# Designing a nanobody against a Bacteroidota CoA-binding protein

The target was a CoA-binding protein from Bacteroidota, with the sequence: MKTLVIGATTNKERYAYRAINSLIDKSHQVVAIGVKPGMALDVEIETEKIPFKSVDTVTLYVNPTIQKEYYDYVVSLKPRRVIFNPGTENPEFVQLLEQNGIDSEIACTLVLLATNQY

The starting nanobody, numbered sequentially along its chain, was: QVQLVESGGGLVQAGGSLRLSCTASGYTSNLMFMAWYRQAPGKERELVAAITPGGFTLYADSVKGRFTISRDNTKNTVSLQMDSLKPEDTAVYYCNANLLDGSSGKLYPFWGQGTQVTVSS

In silico complex, binder last:
Amino acid sequence: MKTLVIGATTNKERYAYRAINSLIDKSHQVVAIGVKPGMALDVEIETEKIPFKSVDTVTLYVNPTIQKEYYDYVVSLKPRRVIFNPGTENPEFVQLLEQNGIDSEIACTLVLLATNQY
Amino acid sequence: QVQLVESGGGLVQAGGSLRLSCTASGYTSNLMFMAWYRQAPGKERELVAAITPGGFTLYADSVKGRFTISRDNTKNTVSLQMDSLKPEDTAVYYCNANLLDGSSGKLYPFWGQGTQVTVSS
């Protein structure tokens, strides 16, 4: 299933990079958006809001302030769910997602993947 | 390297309680999370609960509301409080620690030897 990582980075020490690694290891398709272009493993980091098709899950690694510019974009992708990783929790965005029939989940993506709960 | 020592298992009547503990030695700052898994005879090992250093917790649906995972102040010990125990909770319970490898970004799991929990009717 396709996952969009928002807040992707080439820095191997960041949780977003580690999430991309774990998603690939678990055979999930990955697309990525971040502030700087580059490669996270074999995933190209886009700097623009690409209208990716068939996105099942959006996982957020950006703070609530940055999330505001993504509200309409994420809703337009019509994912099944959006995951709010530690430090990204945003009640406003959760409410918007609910109004648009999109599930929200406050969770750690790496833990969900490692425990087969993704 | 990390070594895990479980304690607290035993025999208890249905409706009773047990508290499992797991102490990590050789513990590094690269710990991503700790978990409890269980395995009943003839079944696959399954997640029971997980906890991160930051306090995020995750529970299997079958134990929600009955089991509580916690970390102590030292963060070297993880506990599982098991209340309202049922015969189907009978299993070997394994402590699990997951460390991030800085070079590969992959998680490396470490496992304890397991502690038997038996719930009689």

All structures and effects on binding described here were computed, not measured.

## 1. Positions 102 and 107

The first variant changed two CDR3 residues, glycine 102 to glutamate and leucine 107 to valine. Gly102 had grazed the target's Arg18, and Leu107 its Leu110 and Ala114. Compared with the starting design, the pair was predicted to reduce affinity sharply. No reliable binding pose emerged, so neither change could be singled out, and the starting design remained the current lead.

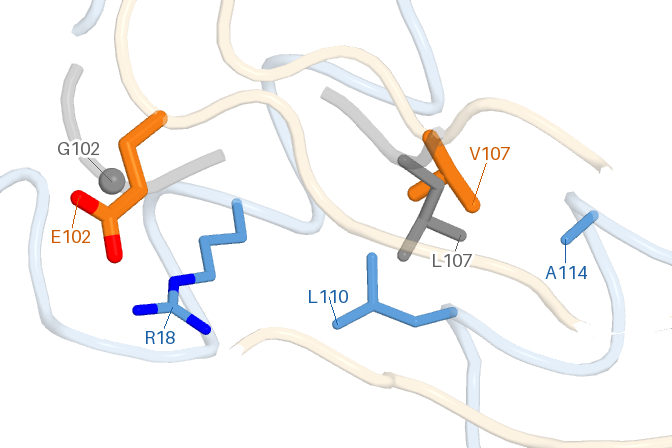
Glycine 102 to glutamate and leucine 107 to valine near target Arg18, Leu110 and Ala114, with old side chains gray, new ones orange and target residues blue. Here and below, any dashes link polar atoms that lie close in one sampled model; a bond that most other predictions lack is treated as absent in the text.

## 2. Position 50

This variant changed alanine 50 to tyrosine in CDR2, where the methyl group had lightly touched the target's helical Val111 and Thr115. Against the current lead, it showed a large predicted loss of affinity. The complex could not be modelled with confidence, perhaps because there was no room for a ring so close to the helix.

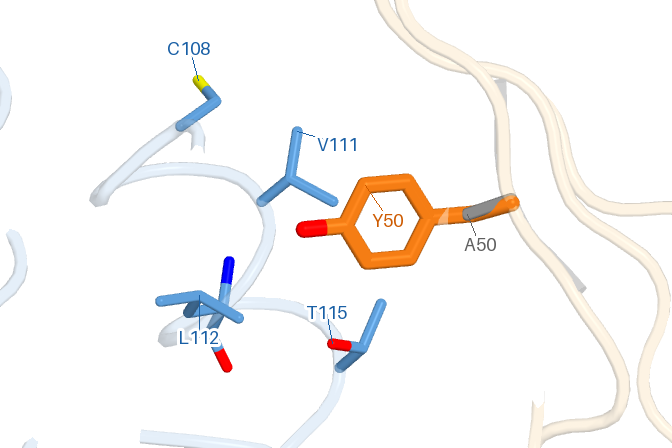
Alanine 50 to tyrosine, laid onto the earlier design's pose, with target Cys108, Val111, Leu112 and Thr115.

## 3. Position 50

The same site beside target Val111 and Thr115 was changed from alanine 50 to leucine. This variant showed greatly reduced binding in the prediction, again without a dependable pose. Leucine lacks tyrosine's hydroxyl, so bulk seemed a likelier problem than polarity. Ala50 stayed.

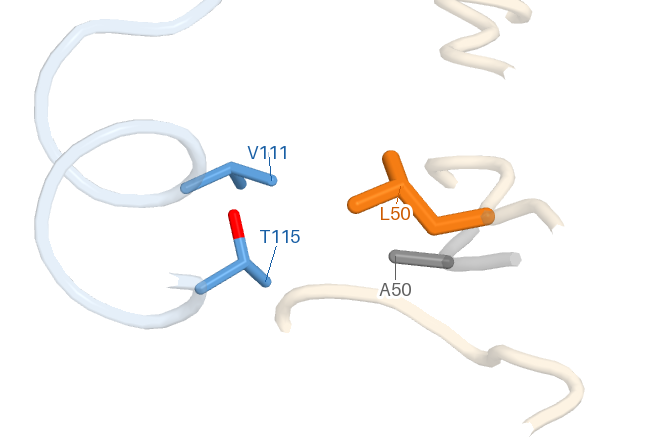
Alanine 50 to leucine, with target Val111 and Thr115.

## 4. Position 32

In CDR1, the change was methionine 32 to phenylalanine. The methionine had rested against the target's Tyr15 and Leu110. The substitution improved predicted affinity, and the variant became the current lead. Phe32 kept those contacts and also reached Val111. A broad, rigid ring probably covered this hydrophobic patch better than a flexible chain.

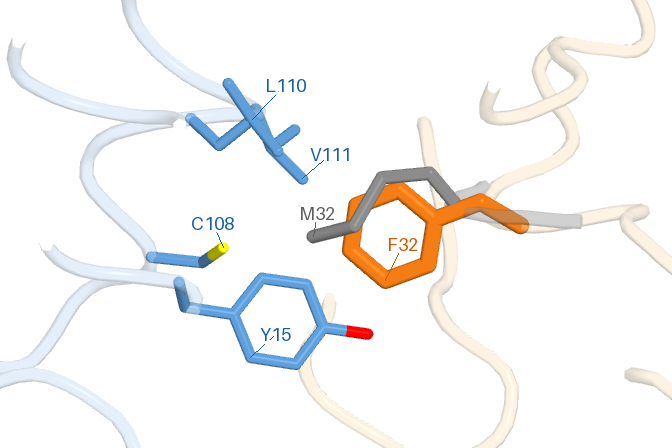
Methionine 32 to phenylalanine, with target Tyr15, Cys108, Leu110 and Val111.

## 5. Positions 105 and 107

This variant combined glycine 105 to alanine with leucine 107 to tyrosine. In the current lead, Gly105 brushed target Arg18 and Asn21, while Leu107 lay against Leu110. The changes left the modelled complex about as stable as before and were not kept. Ala105 packed against Asn21, and Tyr107 moved to Ala114, hydrogen-bonding to its backbone. The binder's Gly102 also gained a backbone hydrogen bond to Arg18. These gains may have been offset by giving up the packing on Leu110.

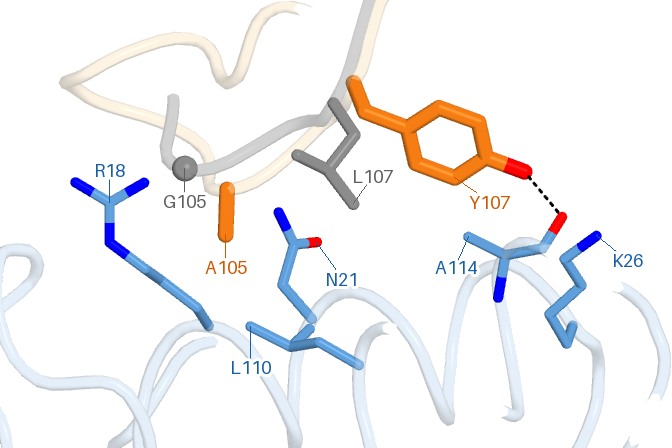
Glycine 105 to alanine and leucine 107 to tyrosine, with target Arg18, Asn21, Leu110 and Ala114.

## 6. Positions 100 and 104

Elsewhere in CDR3, the changes were leucine 100 to lysine and serine 104 to asparagine. Leu100 had packed against target Tyr15 and Arg18, and Ser104 had made a backbone hydrogen bond to Asn21. Relative to the current lead, the pair was predicted to lower affinity severely. No convincing pose was found. A positive charge beside Arg18 could have been unfavorable, although the asparagine might also have contributed.

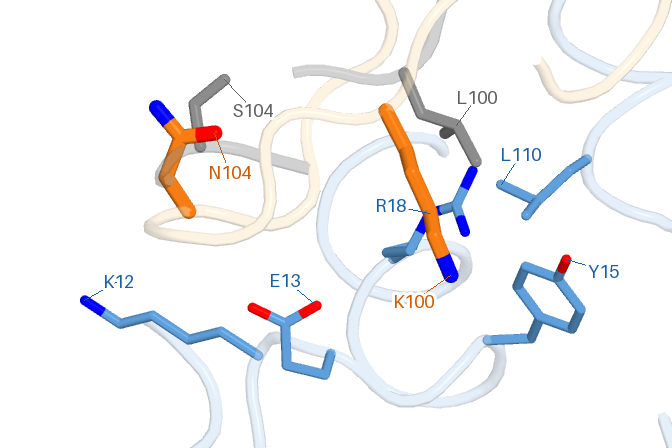
Leucine 100 to lysine and serine 104 to asparagine, with target Lys12, Glu13, Tyr15, Arg18 and Leu110.

## 7. Positions 50 and 100

Here alanine 50 to glycine accompanied leucine 100 to tyrosine. Ala50 had just reached target Val111, and Leu100 had leaned on Tyr15 and Arg18. The binder carrying both showed a large loss of computed affinity against the current lead. Gly50 made no persistent contact, and Tyr100 held Arg18 but not Tyr15, although the binder's Leu58 picked up Thr115. Either the missing methyl or the new polar ring could have been responsible.

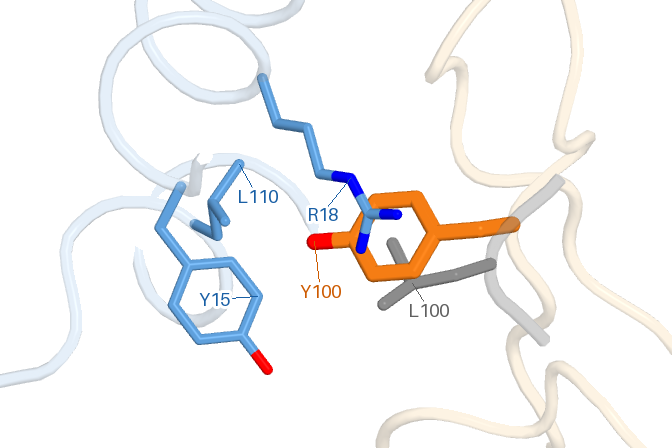
Leucine 100 to tyrosine, with target Tyr15, Arg18 and Leu110.

## 8. Positions 33 and 58

This variant paired phenylalanine 33 to tryptophan in CDR1 with leucine 58 to lysine in CDR2. Phe33 had covered target Val111, Ala114 and Thr115, while Leu58 met Leu112 and Gln117. Modelled binding was much weaker, and no pose could be trusted. A larger ring might have crowded the helix, or a charge might have suited Leu112 poorly, but the two effects could not be separated.

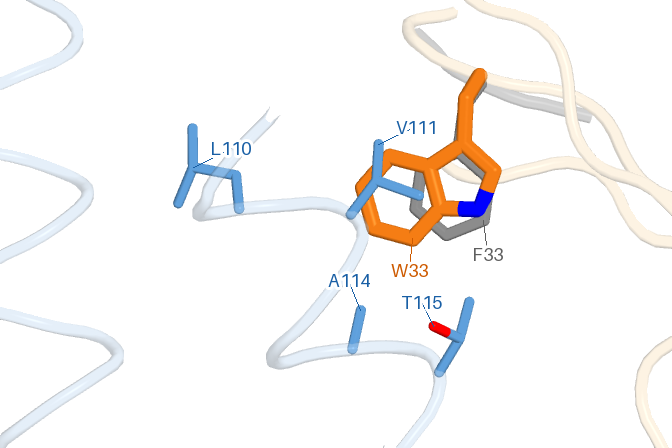
Phenylalanine 33 to tryptophan, with target Leu110, Val111, Ala114 and Thr115.

## 9. Positions 58 and 100

The changes were leucine 58 to tyrosine and leucine 100 to methionine. The former leucine had contacted target Leu112 and Gln117, the latter Tyr15 and Arg18. Together they weakened predicted affinity, so both leucines stayed. Tyr58 packed against Gln117 and hydrogen-bonded to it but left Leu112, while Met100 retained only Arg18. The binder's Phe32 and Phe56 both lost Val111, with Phe56 gaining Pro86 and Ile106. The new contacts apparently did not repay the lost hydrophobic packing.

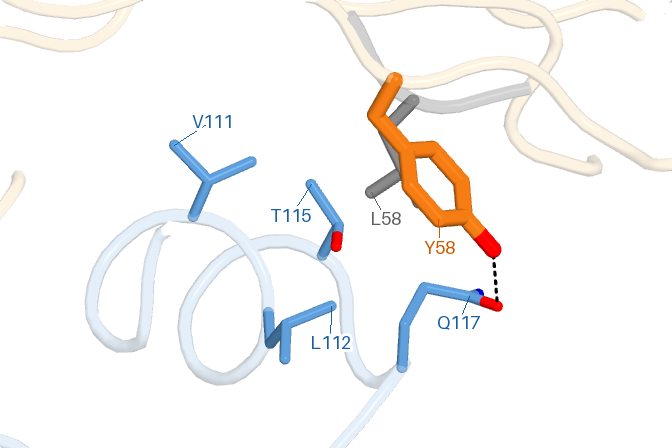
Leucine 58 to tyrosine, with target Val111, Leu112, Thr115 and Gln117.

## 10. Positions 32 and 57

Phenylalanine 32 to isoleucine was tested with threonine 57 to alanine in CDR2. Phe32 had spanned target Tyr15, Leu110 and Val111, whereas Thr57 had no lasting contact. The pair strongly destabilized the predicted complex, leaving no credible pose. Isoleucine's shorter, branched shape may have fitted the patch poorly, though an indirect effect from position 57 could not be excluded.

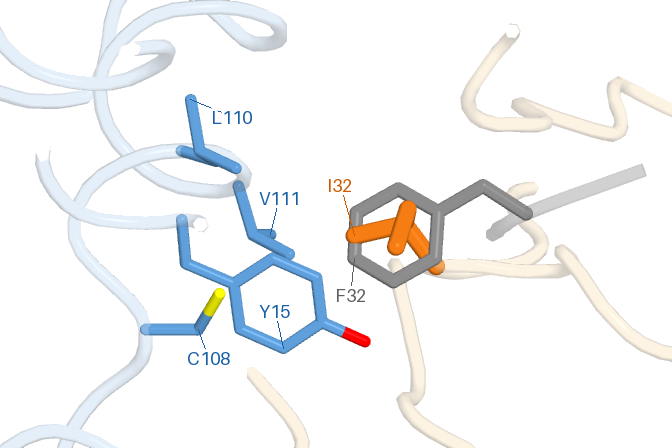
Phenylalanine 32 to isoleucine, with target Tyr15, Cys108, Leu110 and Val111.

## 11. Position 32

The ring lying against target Tyr15, Leu110 and Val111 was next changed alone, phenylalanine 32 to aspartate. Compared with the current lead, this was predicted to reduce affinity greatly. Asp32 made no stable contact with the target. A short, charged side chain presumably could neither reach across the patch nor afford to shed its water there. Phe32 was retained.

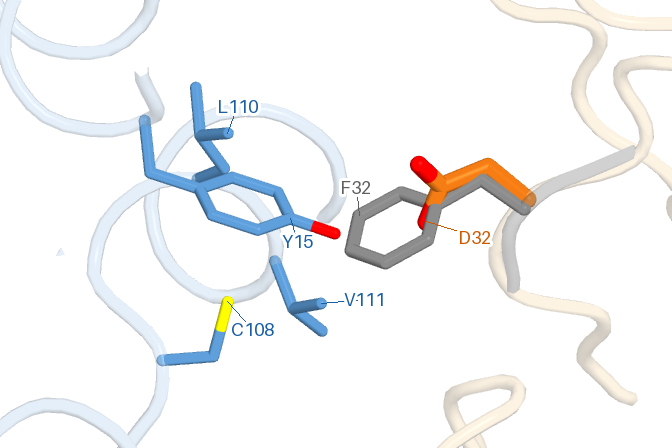
Phenylalanine 32 to aspartate, with target Tyr15, Cys108, Leu110 and Val111.

## 12. Positions 100 and 104

This variant changed leucine 100 to phenylalanine and serine 104 to threonine. Leu100 had sat against target Tyr15 and Arg18, with the Ser104 backbone bonded to Asn21. The binder showed a gain in predicted affinity and became the current lead, carrying both changes alongside Phe32. Phe100 kept leucine's partners and added Leu110. Thr104 preserved the backbone hydrogen bond, and the binder's Lys106 now packed against Asn21. Wider nonpolar coverage by the ring was a plausible reason, but neither change was tested alone.

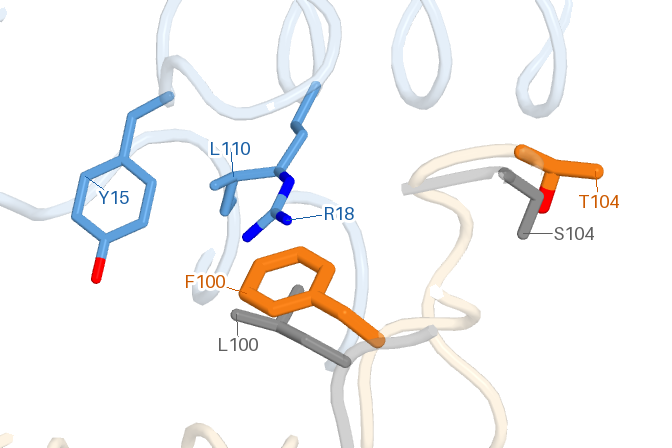
Leucine 100 to phenylalanine and serine 104 to threonine, with target Tyr15, Arg18 and Leu110.

## 13. Positions 58 and 100

Leucine 58 to valine was combined with phenylalanine 100 to tyrosine. Leu58 had packed against target Leu112 and Gln117, and Phe100 against Tyr15, Arg18 and Leu110. The variant showed far poorer binding in the prediction. Val58 only skimmed Val111, Leu112 and Gln117, as though too short. Tyr100 again held only Arg18, suggesting that its hydroxyl kept the ring off the hydrophobic patch. Either change could have driven the result.

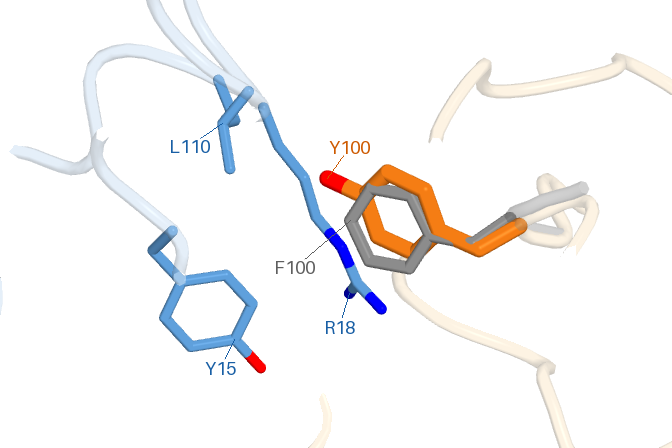
Phenylalanine 100 to tyrosine, with target Tyr15, Arg18 and Leu110.

## 14. Position 50

The change here was alanine 50 to isoleucine, at a site that only grazed target Val111. It weakened computed affinity substantially. Ile50 did pack against Val111 and Thr115, but the binder's framework Leu47 lost Thr115 and Gln117, and Phe32 lost a contact it had by then formed with Cys108. The extra bulk seemed to prop the surfaces apart, consistent with the earlier tyrosine and leucine results.

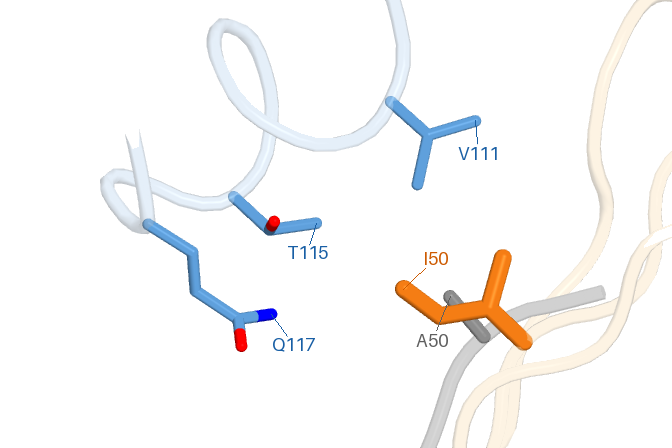
Alanine 50 to isoleucine, with target Val111, Thr115 and Gln117.

## 15. Position 101

In CDR3, aspartate 101 to glutamate lengthened a side chain that had no consistent target contact. The modelled stability of the complex was essentially unchanged, and the current lead stood. Glu101 did not engage the target either, which probably explained the lack of effect.

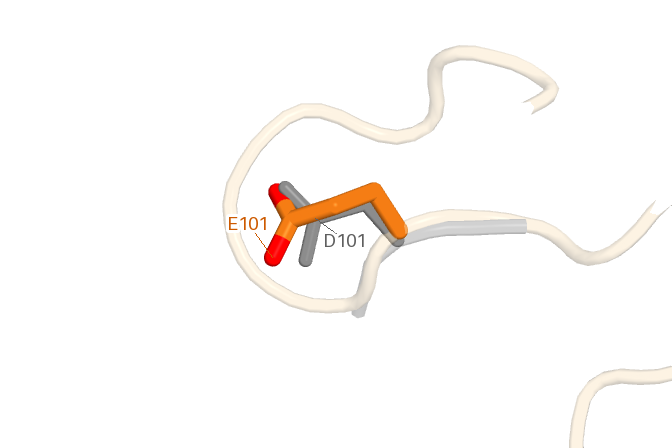
Aspartate 101 to glutamate, with no target residue close enough to draw.

## 16. Positions 101 and 108

Aspartate 101 to glutamate was repeated with tyrosine 108 to glutamate, also in CDR3. Neither original residue had held a contact with the target. The pair was predicted to roughly preserve the current lead's affinity and was not adopted. Neither glutamate found a partner, suggesting that both positions lay outside the binding surface.

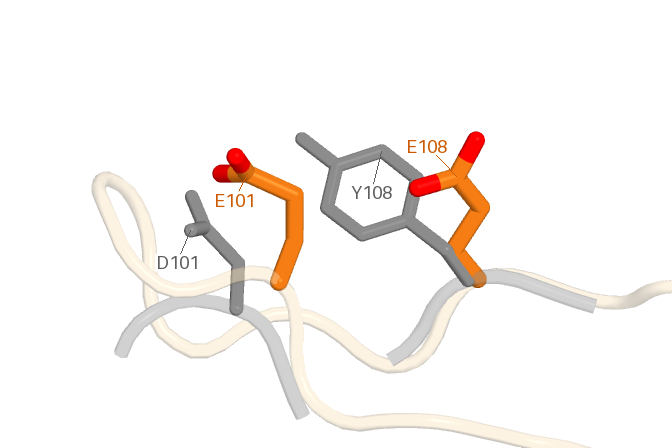
Aspartate 101 to glutamate and tyrosine 108 to glutamate, with no target residue close enough to draw.

## 17. Position 52

In CDR2, threonine 52 to valine replaced a hydroxyl with a methyl on a residue that lightly touched target Val111. Against the current lead, the variant showed a loss of predicted affinity, and Thr52 stayed. Val52 made the same glancing contact, so the contacts did not explain the result.

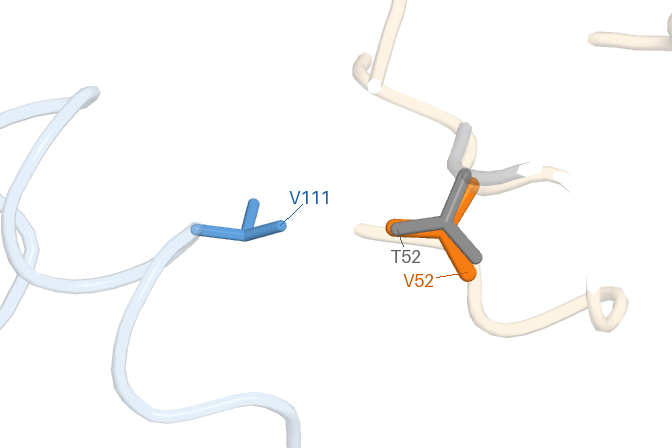
Threonine 52 to valine, with target Val111.

## The final design

The best design was variant 12, carrying methionine 32 to phenylalanine, leucine 100 to phenylalanine and serine 104 to threonine. It had a confidently modelled interface and was predicted to bind far better than the start.

Its sequence was: QVQLVESGGGLVQAGGSLRLSCTASGYTSNLFFMAWYRQAPGKERELVAAITPGGFTLYADSVKGRFTISRDNTKNTVSLQMDSLKPEDTAVYYCNANLFDGSTGKLYPFWGQGTQVTVSS

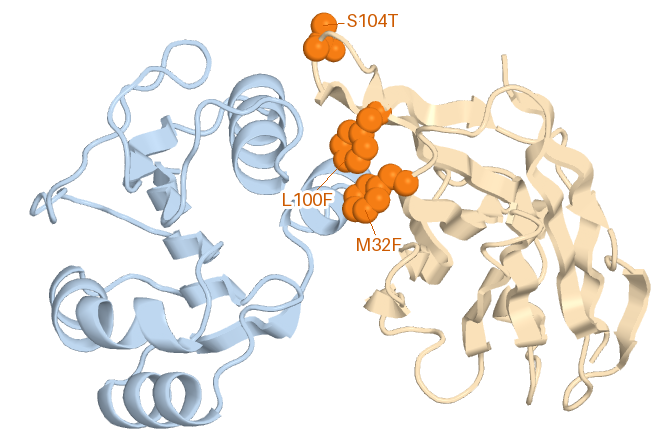
The whole final complex, with the target pale blue, the binder pale orange and the side chains that differ from the start as orange spheres.

## What this target wants from a binder

The predictions favored nonpolar rings along the target's surface from Ala107 to Thr115. In the final model, the binder's Phe32 lay against Cys108 and Leu110, Phe33 against Val111, Ala114 and Thr115, and Phe56 against Ala107, Cys108 and Val111. Phe100 linked Leu110 with Tyr15 and Arg18. Leucines completed the packing, Leu47 at Thr115 and Gln117, and Leu58 at Leu112 and Gln117.

At the polar edge, the favored design used the Thr104 backbone to hydrogen-bond to target Asn21, while Lys106 packed against Asn21 and formed a salt bridge with Asp25. Binder positions 47, 56 and 106 were never varied, so their roles rested on modelled contacts alone.

On the binder, the predictions favored keeping alanine at 50 and threonine at 52, and avoiding bulk at 50 or a negative charge at 32. Variants with lysine, methionine or tyrosine at 100, with tryptophan at 33, or without leucine at 58 also fared worse, though always alongside another change. Positions 101 and 108 tolerated glutamate. Added contacts were not enough in themselves: the favored designs extended the hydrophobic packing while keeping neighboring side chains seated on the target.